User: The target is a virulence factor domain-containing protein from Chloroflexota.

Target sequence: MTKVQIISWRDIPVQVRVKNGRFRQSQKLSSRFQQTVYRAAYRDKAIYGDAYREEWTLSKWQGREGEGGDVLTAVSAELEAAYNDERLDQLARNKGYEPHDN

Starting antibody Fv, numbered sequentially along each chain: VH: EVQLEQSGAELMKPGASVKISCKATGYLASKKSYEWIKQRPGHSLEWIGEINSKTGLTYYNEKVKGKVTFTADASSNTAYMQLSSLTSEDSAVYYCARVLNGVLYWGQGTTLTVSS VL: DIELTQSPATLSVTPGDSVSLSCRASQSVDTILHWYQQKSHESPRLLIKYATTLVSGIPSRFSGSGSGTDFTLSINSVETEDFGVYFCQQNMKGSFTFGGGTKLDIK

The predicted pose of the binder on its target:
Amino acid sequence: MTKVQIISWRDIPVQVRVKNGRFRQSQKLSSRFQQTVYRAAYRDKAIYGDAYREEWTLSKWQGREGEGGDVLTAVSAELEAAYNDERLDQLARNKGYEPHDN
Amino acid sequence: EVQLEQSGAELMKPGASVKISCKATGYLASKKSYEWIKQRPGHSLEWIGEINSKTGLTYYNEKVKGKVTFTADASSNTAYMQLSSLTSEDSAVYYCARVLNGVLYWGQGTTLTVSS
Amino acid sequence: DIELTQSPATLSVTPGDSVSLSCRASQSVDTILHWYQQKSHESPRLLIKYATTLVSGIPSRFSGSGSGTDFTLSINSVETEDFGVYFCQQNMKGSFTFGGGTKLDIK
Repeated sequence: MTKVQIISWRDIPVQVRVKNGRFRQSQKLSSRFQQTVYRAAYRDKAIYGDAYREEWTLSKWQGREGEGGDVLTAVSAELEAAYNDERLDQLARNKGYEPHDN
Repeated sequence: EVQLEQSGAELMKPGASVKISCKATGYLASKKSYEWIKQRPGHSLEWIGEINSKTGLTYYNEKVKGKVTFTADASSNTAYMQLSSLTSEDSAVYYCARVLNGVLYWGQGTTLTVSS
Repeated sequence: DIELTQSPATLSVTPGDSVSLSCRASQSVDTILHWYQQKSHESPRLLIKYATTLVSGIPSRFSGSGSGTDFTLSINSVETEDFGVYFCQQNMKGSFTFGGGTKLDIK
């Protein structure tokens, strides 16, 4: 079983990692994700201090059936589809956070 | 006060590999990111990249792609930079640095000399 | 990458002269520009942070001005310990670039 981990800045994913036994691989998402991080950090003034470098996070490792390379590709494609341009624009405008209005 | 202690000077032959260390102490031991900067004699400073010691996320300047590998040990507050396939172009002073309140605080530098 | 262009490359002055050193950015860095002094065989020493803020312990003869793309470091009445290389540095968008430096020499 392949384990999957996502690296994010606040709520914005940027990279997927997989491991399966000794197999290790990672893949950066498309540049629009990192561009969203830059916009969010600028809007929140995070680039004026330490917050930009301090607020990178790792998800828990989660199991996924499949071979490591196939899982990496599949999870990356799912994130690309789930984070359309409108969702990324909302994240940028909301300082890197998903809306939390309950 | 920020304190960054780098490993000592290195004299290496072309084709070898070298690993430079940078240990953070004091107030900044809790920070996550290490920056690496190269300065060749007579040249300007060049940011080579960074490592987040908590996430392992790295960035490498395109000019050093394939030359440099960053690692870090969060439990010892130590970051490492390995340079491979050394050439005379790698002869330089290498600084580690950390960001505090948005500005860089520098280690003492490590001089690398690559000579036949 | 945001390119920083410093001028002049070398500035020869007599102690007591006042000087201005220029740094120009290829795109706006707001005020996220810092000035350093570097003497031979030493680590860079921070003088001015965020374009205009004098760092504690730096003599008041140093000052910085500018925002966006055009920045100036000024030294009123240069002293002999001021000779060395001065460079600007930006970290807009999380990346770092440095100017080529201005060497301040005794005339």

All structures and binding effects here are model predictions, and experiments might show something different.

What do heavy-chain N101G and light-chain I32L do together?

Model: Predicted binding is essentially unchanged, so neither is kept. In CDR-H3, Gly101 preserves the hydrogen bond to target Asp50, which comes from the backbone. In CDR-L1, Ile32 rests against target Ile47 and Tyr48, while Leu32 here holds only Tyr48.

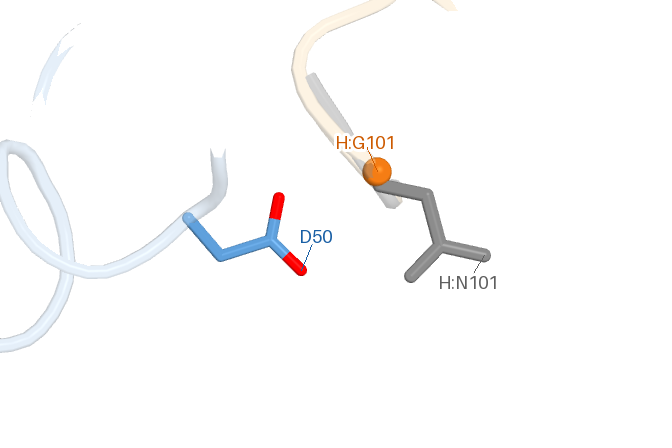
Heavy-chain N101G near target Asp50, with the old side chain gray, the new one orange and the target blue. Here and below, any dashes link polar atoms that lie close in one sampled model; the text goes by what most predictions agree on, which may be fewer bonds.

User: And light-chain I32L alone?

Model: It is predicted to improve binding, and this mutant becomes the template. Leu32 contacts both target Ile47 and Tyr48, as isoleucine does, so its different branching may simply fit this hydrophobic patch better. By inference, heavy-chain N101G cancels that gain in the double mutant.

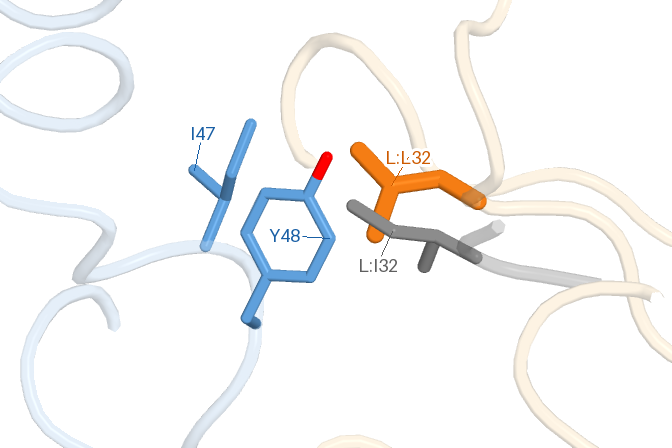
Light-chain I32L beside target Ile47 and Tyr48.

User: What about heavy-chain S30K?

Model: Predicted affinity falls. Both serine and lysine at this CDR-H1 position only graze target Glu54, so local contacts don't explain it. Elsewhere, heavy-chain Lys32, Thr58 and Tyr59 lose hydrogen bonds to the target.

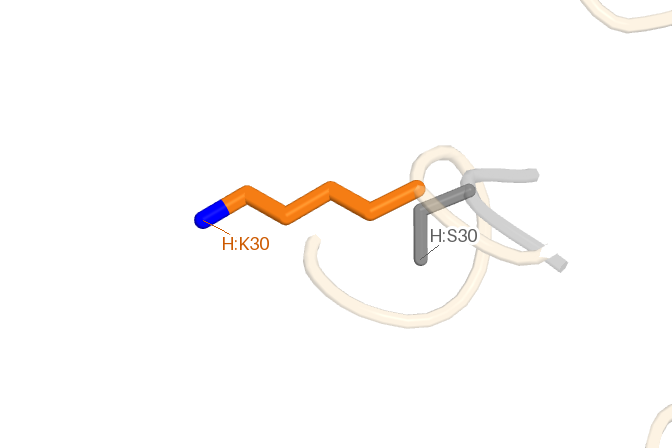
Heavy-chain S30K, with no target residue near enough to draw.

User: How does light-chain D30A fare?

Model: Predicted binding is sharply reduced. Asp30 in CDR-L1 lies against target Tyr42 and hydrogen-bonds to it, whereas alanine merely brushes target Tyr48. A carboxylate is a good partner for a tyrosine hydroxyl, and a methyl group cannot replace it.

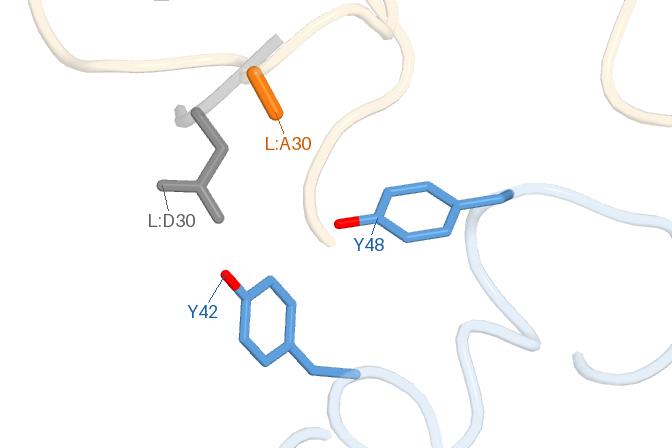
Light-chain D30A with target Tyr42 and Tyr48.

User: What happens with light-chain L32G?

Model: The mutant is less likely to bind, by the model. Glycine gives up leucine's contact with target Ile47 and hardly reaches Tyr48. Light-chain Met92 picks up contact with that tyrosine, but the patch seems to need a hydrophobic side chain at position 32.

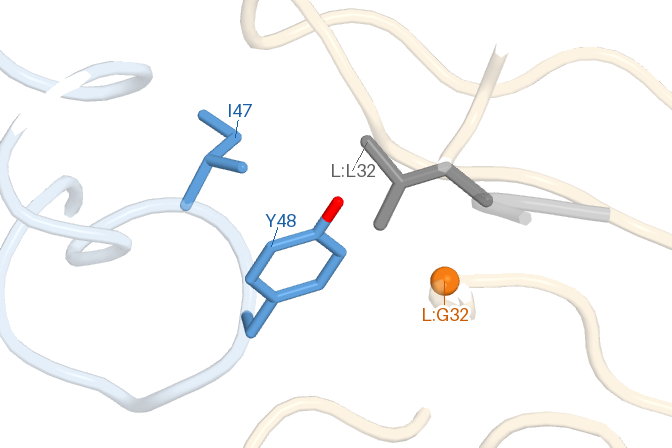
Light-chain L32G next to target Ile47 and Tyr48.

User: And heavy-chain L57W?

Model: Predicted affinity falls steeply. Tryptophan contacts target Ile7 and Trp56, just as leucine does in this CDR-H2 position. However, heavy-chain Thr58 and Tyr59 lose their hydrogen bonds to target Lys28 and Gln34, suggesting that the bulky ring displaces its neighbors.

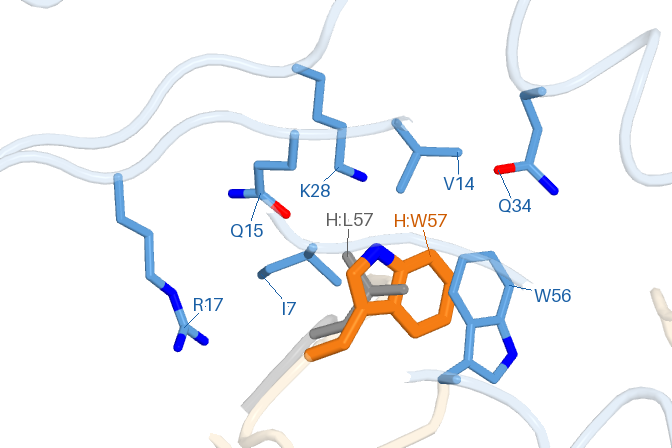
Heavy-chain L57W among target residues including Ile7, Lys28, Gln34 and Trp56.

User: What does light-chain T31F do?

Model: It is predicted to impair binding severely. Thr31 in CDR-L1 only skims target Tyr48, and phenylalanine finds no stable partner. On either side, light-chain Asp30 and Leu32 lose packing against target Tyr42 and Ile47, respectively, so the ring may disturb the loop.

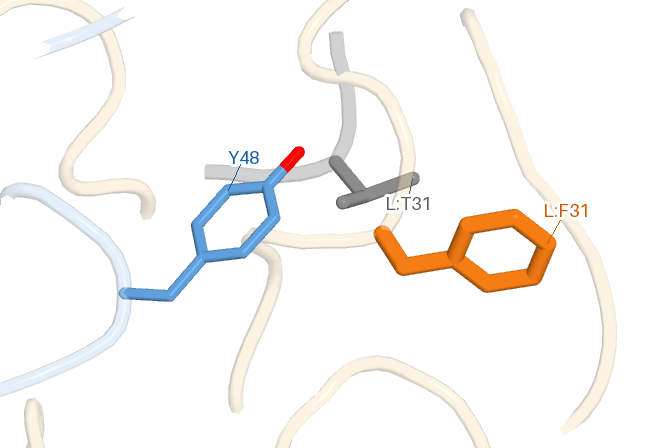
Light-chain T31F near target Tyr48.

User: How about heavy-chain T55V?

Model: Predicted affinity rises, and the mutant becomes the template. In CDR-H2, valine keeps threonine's backbone hydrogen bond to target Arg17 and its contacts with Trp56, Thr57 and Leu58, while adding Ile7. Replacing a hydroxyl with a methyl probably suits this largely nonpolar strand surface. Contacts with target Glu54 also rearrange, with heavy-chain Ser33 gaining a backbone hydrogen bond and Lys32 losing one.

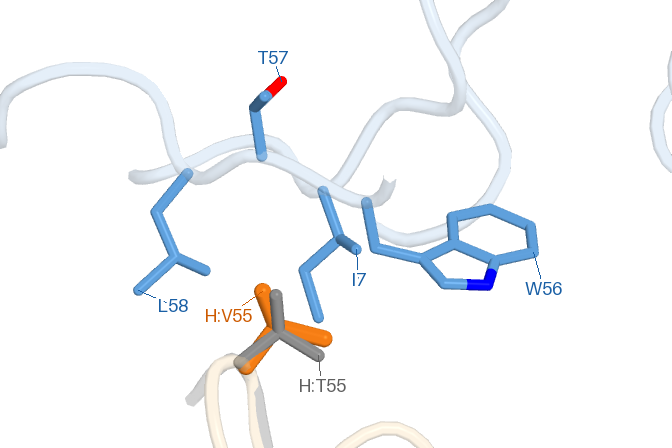
Heavy-chain T55V against target Ile7, Trp56, Thr57 and Leu58.

User: What about heavy-chain Y59F with L100Y?

Model: Predicted binding is improved, and both mutations enter the template. In CDR-H2, Phe59 still leans on target Gln34 but lacks tyrosine's hydrogen bond to it and its contact with Lys28. Position 100 in CDR-H3 hardly touches target Asp50 before or after. These contacts don't account for the gain, and this mutant alone cannot assign credit.

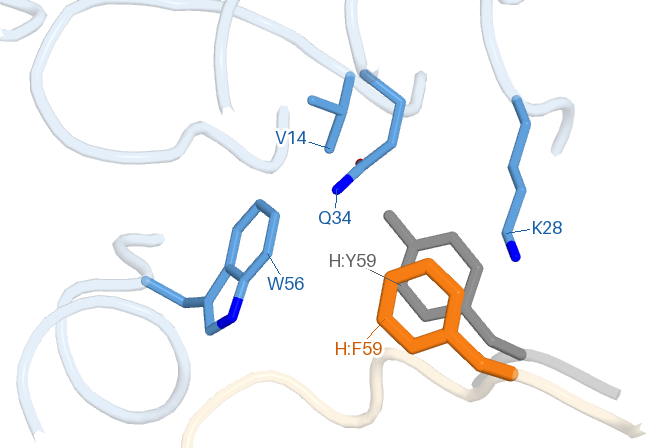
Heavy-chain Y59F with target Val14, Lys28, Gln34 and Trp56.

User: And reverting one of them, with heavy-chain F59Y?

Model: Predicted affinity stays about level, so the template keeps Phe59. Tyrosine restores the hydrogen bond to target Gln34 and the contact with Lys28, to no evident benefit. That points to heavy-chain L100Y as the likelier source of the preceding gain.

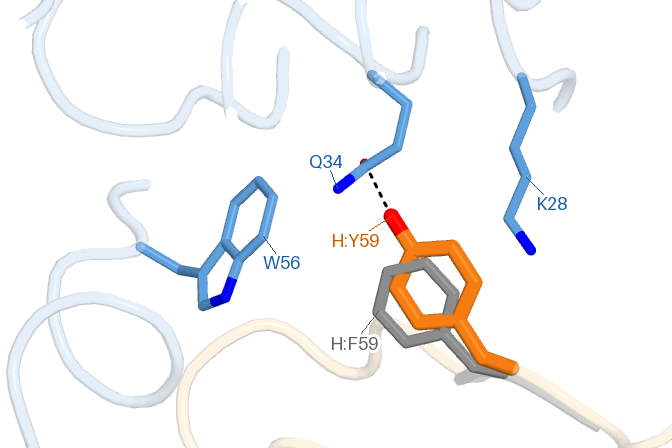
Heavy-chain F59Y near target Lys28, Gln34 and Trp56.

User: What is the effect of light-chain Y50M?

Model: Predicted binding is about the same, and the template stands. Tyr50 in CDR-L2 sits against target Tyr48 and hydrogen-bonds to its backbone. Methionine retains only the packing, so that bond appears dispensable.

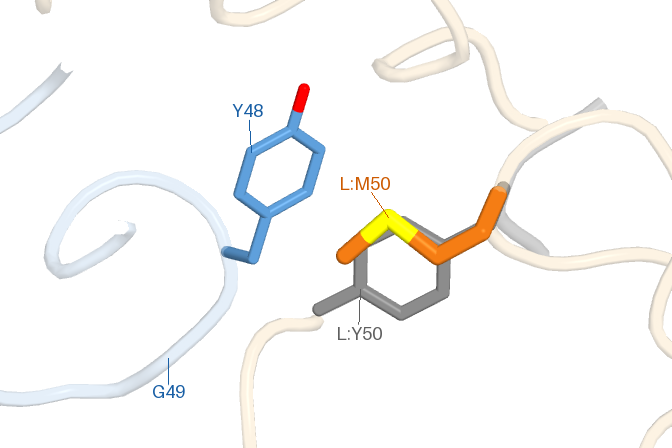
Light-chain Y50M beside target Tyr48 and Gly49.

User: How do light-chain K93V and F96D fare together?

Model: The pair is predicted to impair binding. In CDR-L3, Val93 loses lysine's contact with target Tyr38. Asp96 trades phenylalanine's packing on target Arg53 for a salt bridge, and light-chain Gly94 loses its backbone hydrogen bond to that arginine. Either mutation could be responsible.

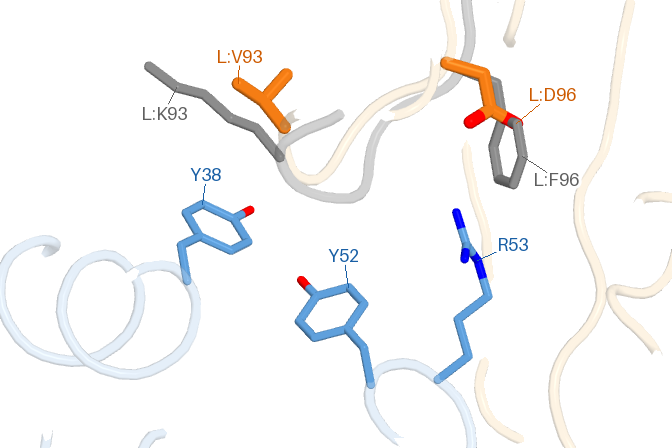
Light-chain K93V and F96D with target Tyr38, Tyr52 and Arg53.

User: What about heavy-chain L57P?

Model: By the model, this mutant is far less likely to bind. Leucine nestles against target Ile7, Gln15 and Trp56, while proline makes only glancing contacts. Proline is shorter and constrains the backbone, so together with the tryptophan result, this suggests a site that fits leucine's size and shape closely.

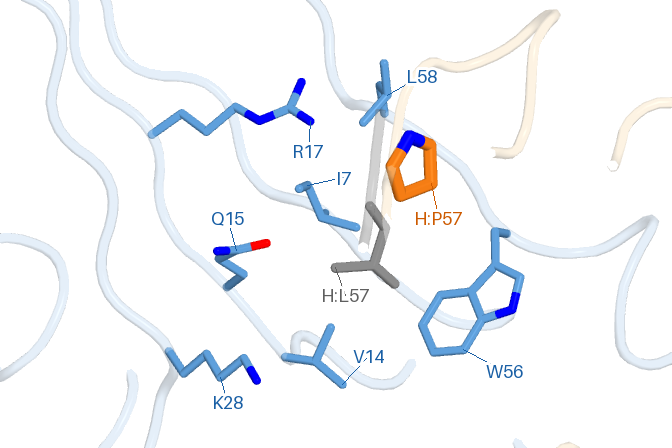
Heavy-chain L57P among target residues including Ile7, Gln15, Arg17 and Trp56.

User: And heavy-chain V55N with light-chain M92Y?

Model: Predicted binding is greatly reduced. Heavy-chain Asn55 hydrogen-bonds to the backbone of target Trp56, but keeps only Leu58 of valine's packing partners and loses the bond to Arg17. In CDR-L3, Met92 lies against target Tyr42 and Ile47, whereas Tyr92 just grazes Tyr42. Both sites shed nonpolar contact, and their shares of the loss cannot be separated.

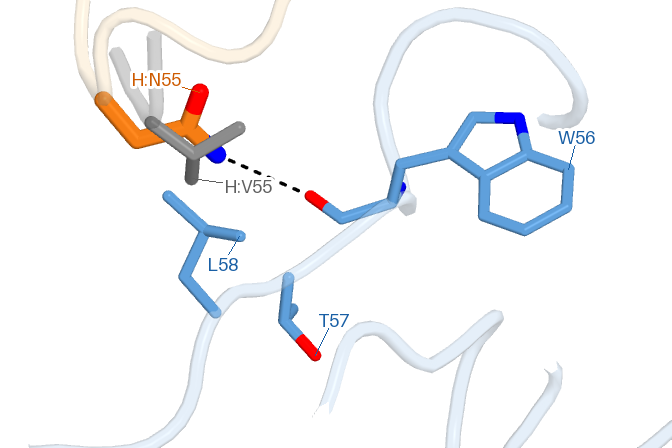
Heavy-chain V55N with target Trp56, Thr57 and Leu58, the old binder laid onto the new pose.

User: What does heavy-chain N52K do?

Model: Predicted affinity drops a long way. Asn52 in CDR-H2 hydrogen-bonds to the backbone of target Arg53. Lysine loses that bond and brings a positive charge close to the arginine, which probably repels it. Heavy-chain Ser33 also loses its hydrogen bonds to target Glu54.

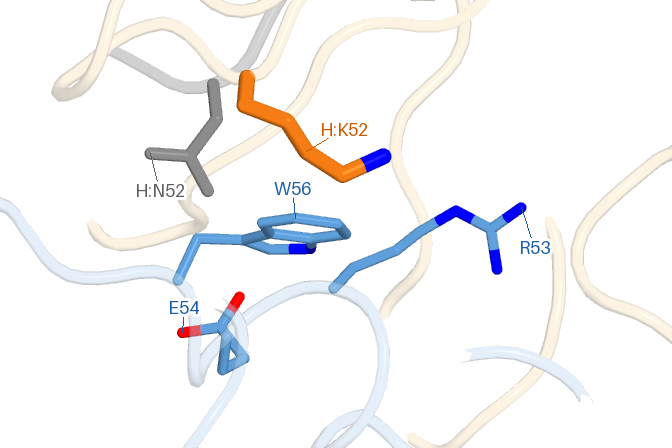
Heavy-chain N52K near target Arg53, Glu54 and Trp56.

User: How about heavy-chain E50L?

Model: It is predicted to impair binding. Glu50 in CDR-H2 forms a salt bridge with target Arg53. Leucine can lie against the arginine but cannot balance its charge, the likely reason for the loss.

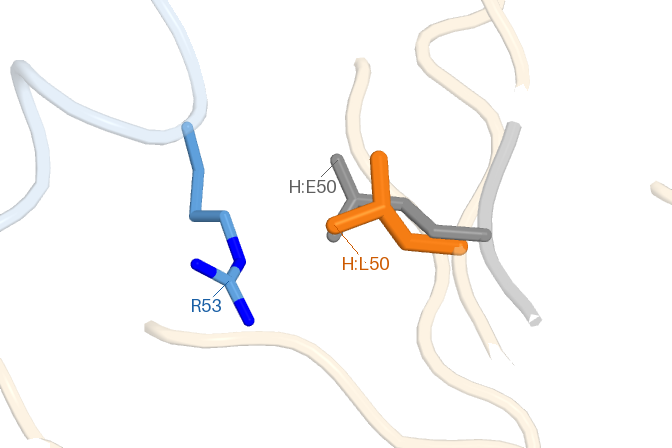
Heavy-chain E50L beside target Arg53.

User: And light-chain Y50R?

Model: Predicted binding is largely unchanged, so Tyr50 stays. Arginine lacks the hydrogen bond to the backbone of target Tyr48 and scarcely contacts that residue. Since methionine is tolerated too, this position seems to contribute little.

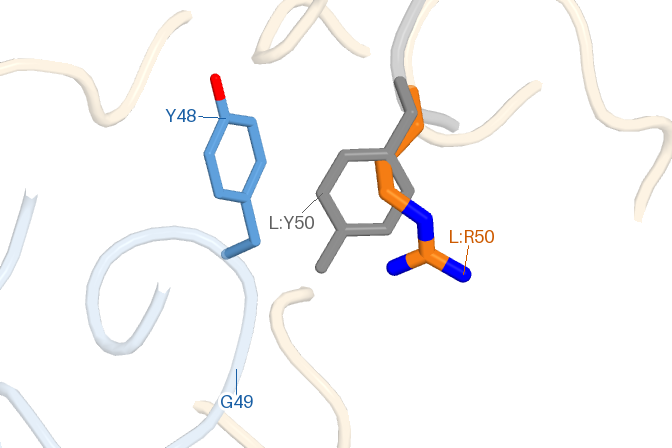
Light-chain Y50R with target Tyr48 and Gly49.

User: What happens with light-chain F96D alone?

Model: Predicted affinity falls. Aspartate again replaces ring packing on target Arg53 with a salt bridge, and light-chain Gly94 again loses its bond to it, so this mutation suffices for a loss without K93V. Heavy-chain Glu35 and Glu50 already pair with the arginine, and a third acid may offer less than an aromatic face.

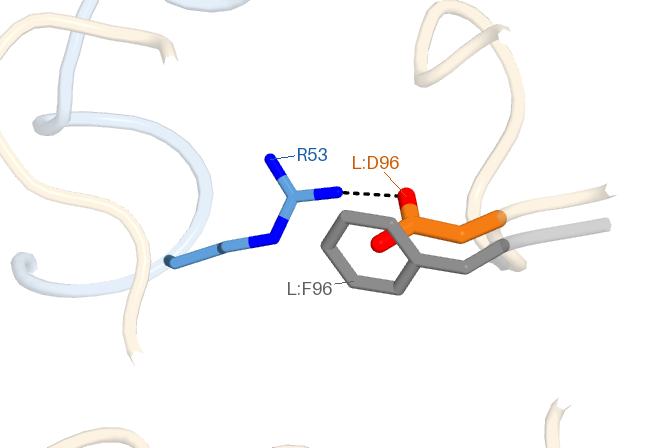
Light-chain F96D beside target Arg53.

User: Which design is best overall, and what does this target want from a binder?

Model: The best carries light-chain I32L and heavy-chain T55V, Y59F and L100Y. Its predicted binding is far better than the starting antibody's, and its modelled interface is confident.

Final sequence: VH: EVQLEQSGAELMKPGASVKISCKATGYLASKKSYEWIKQRPGHSLEWIGEINSKVGLTFYNEKVKGKVTFTADASSNTAYMQLSSLTSEDSAVYYCARVYNGVLYWGQGTTLTVSS VL: DIELTQSPATLSVTPGDSVSLSCRASQSVDTLLHWYQQKSHESPRLLIKYATTLVSGIPSRFSGSGSGTDFTLSINSVETEDFGVYFCQQNMKGSFTFGGGTKLDIK

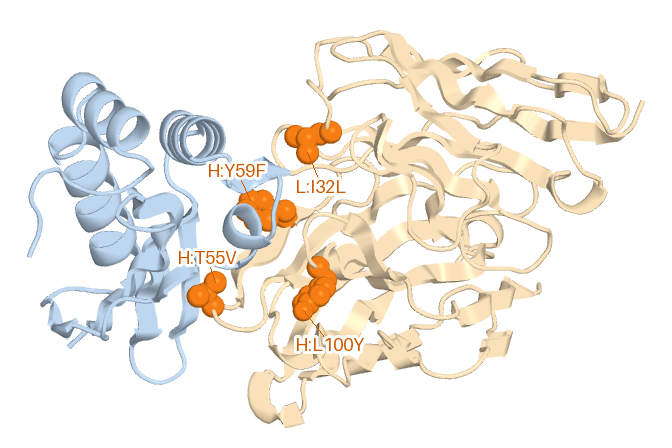
The final complex, with the target pale blue, the binder pale orange and side chains that differ from the start as orange spheres.

The predictions favor surrounding target Arg53 with acids at heavy-chain 35 and 50, a neutral hydrogen-bonding asparagine at heavy-chain 52 and an aromatic ring at light-chain 96. Against the target's strand surface around Ile7 and Trp56, they favor modest aliphatic side chains, namely heavy-chain Val55 and Leu57. At target Tyr42, Ile47 and Tyr48, they favor light-chain Asp30 for hydrogen bonding and Leu32 for packing, supported by Met92. Heavy-chain Tyr100 seems helpful for unclear reasons, while light-chain 50 tolerates varied side chains and heavy-chain 59 accepts either ring tested.

They disfavor putting a positive charge beside target Arg53, trading its aromatic partner for another acid, or trimming light-chain 30 or 32. Also best avoided are large rings at light-chain 31 or heavy-chain 57, proline at heavy-chain 57 and lysine at heavy-chain 30.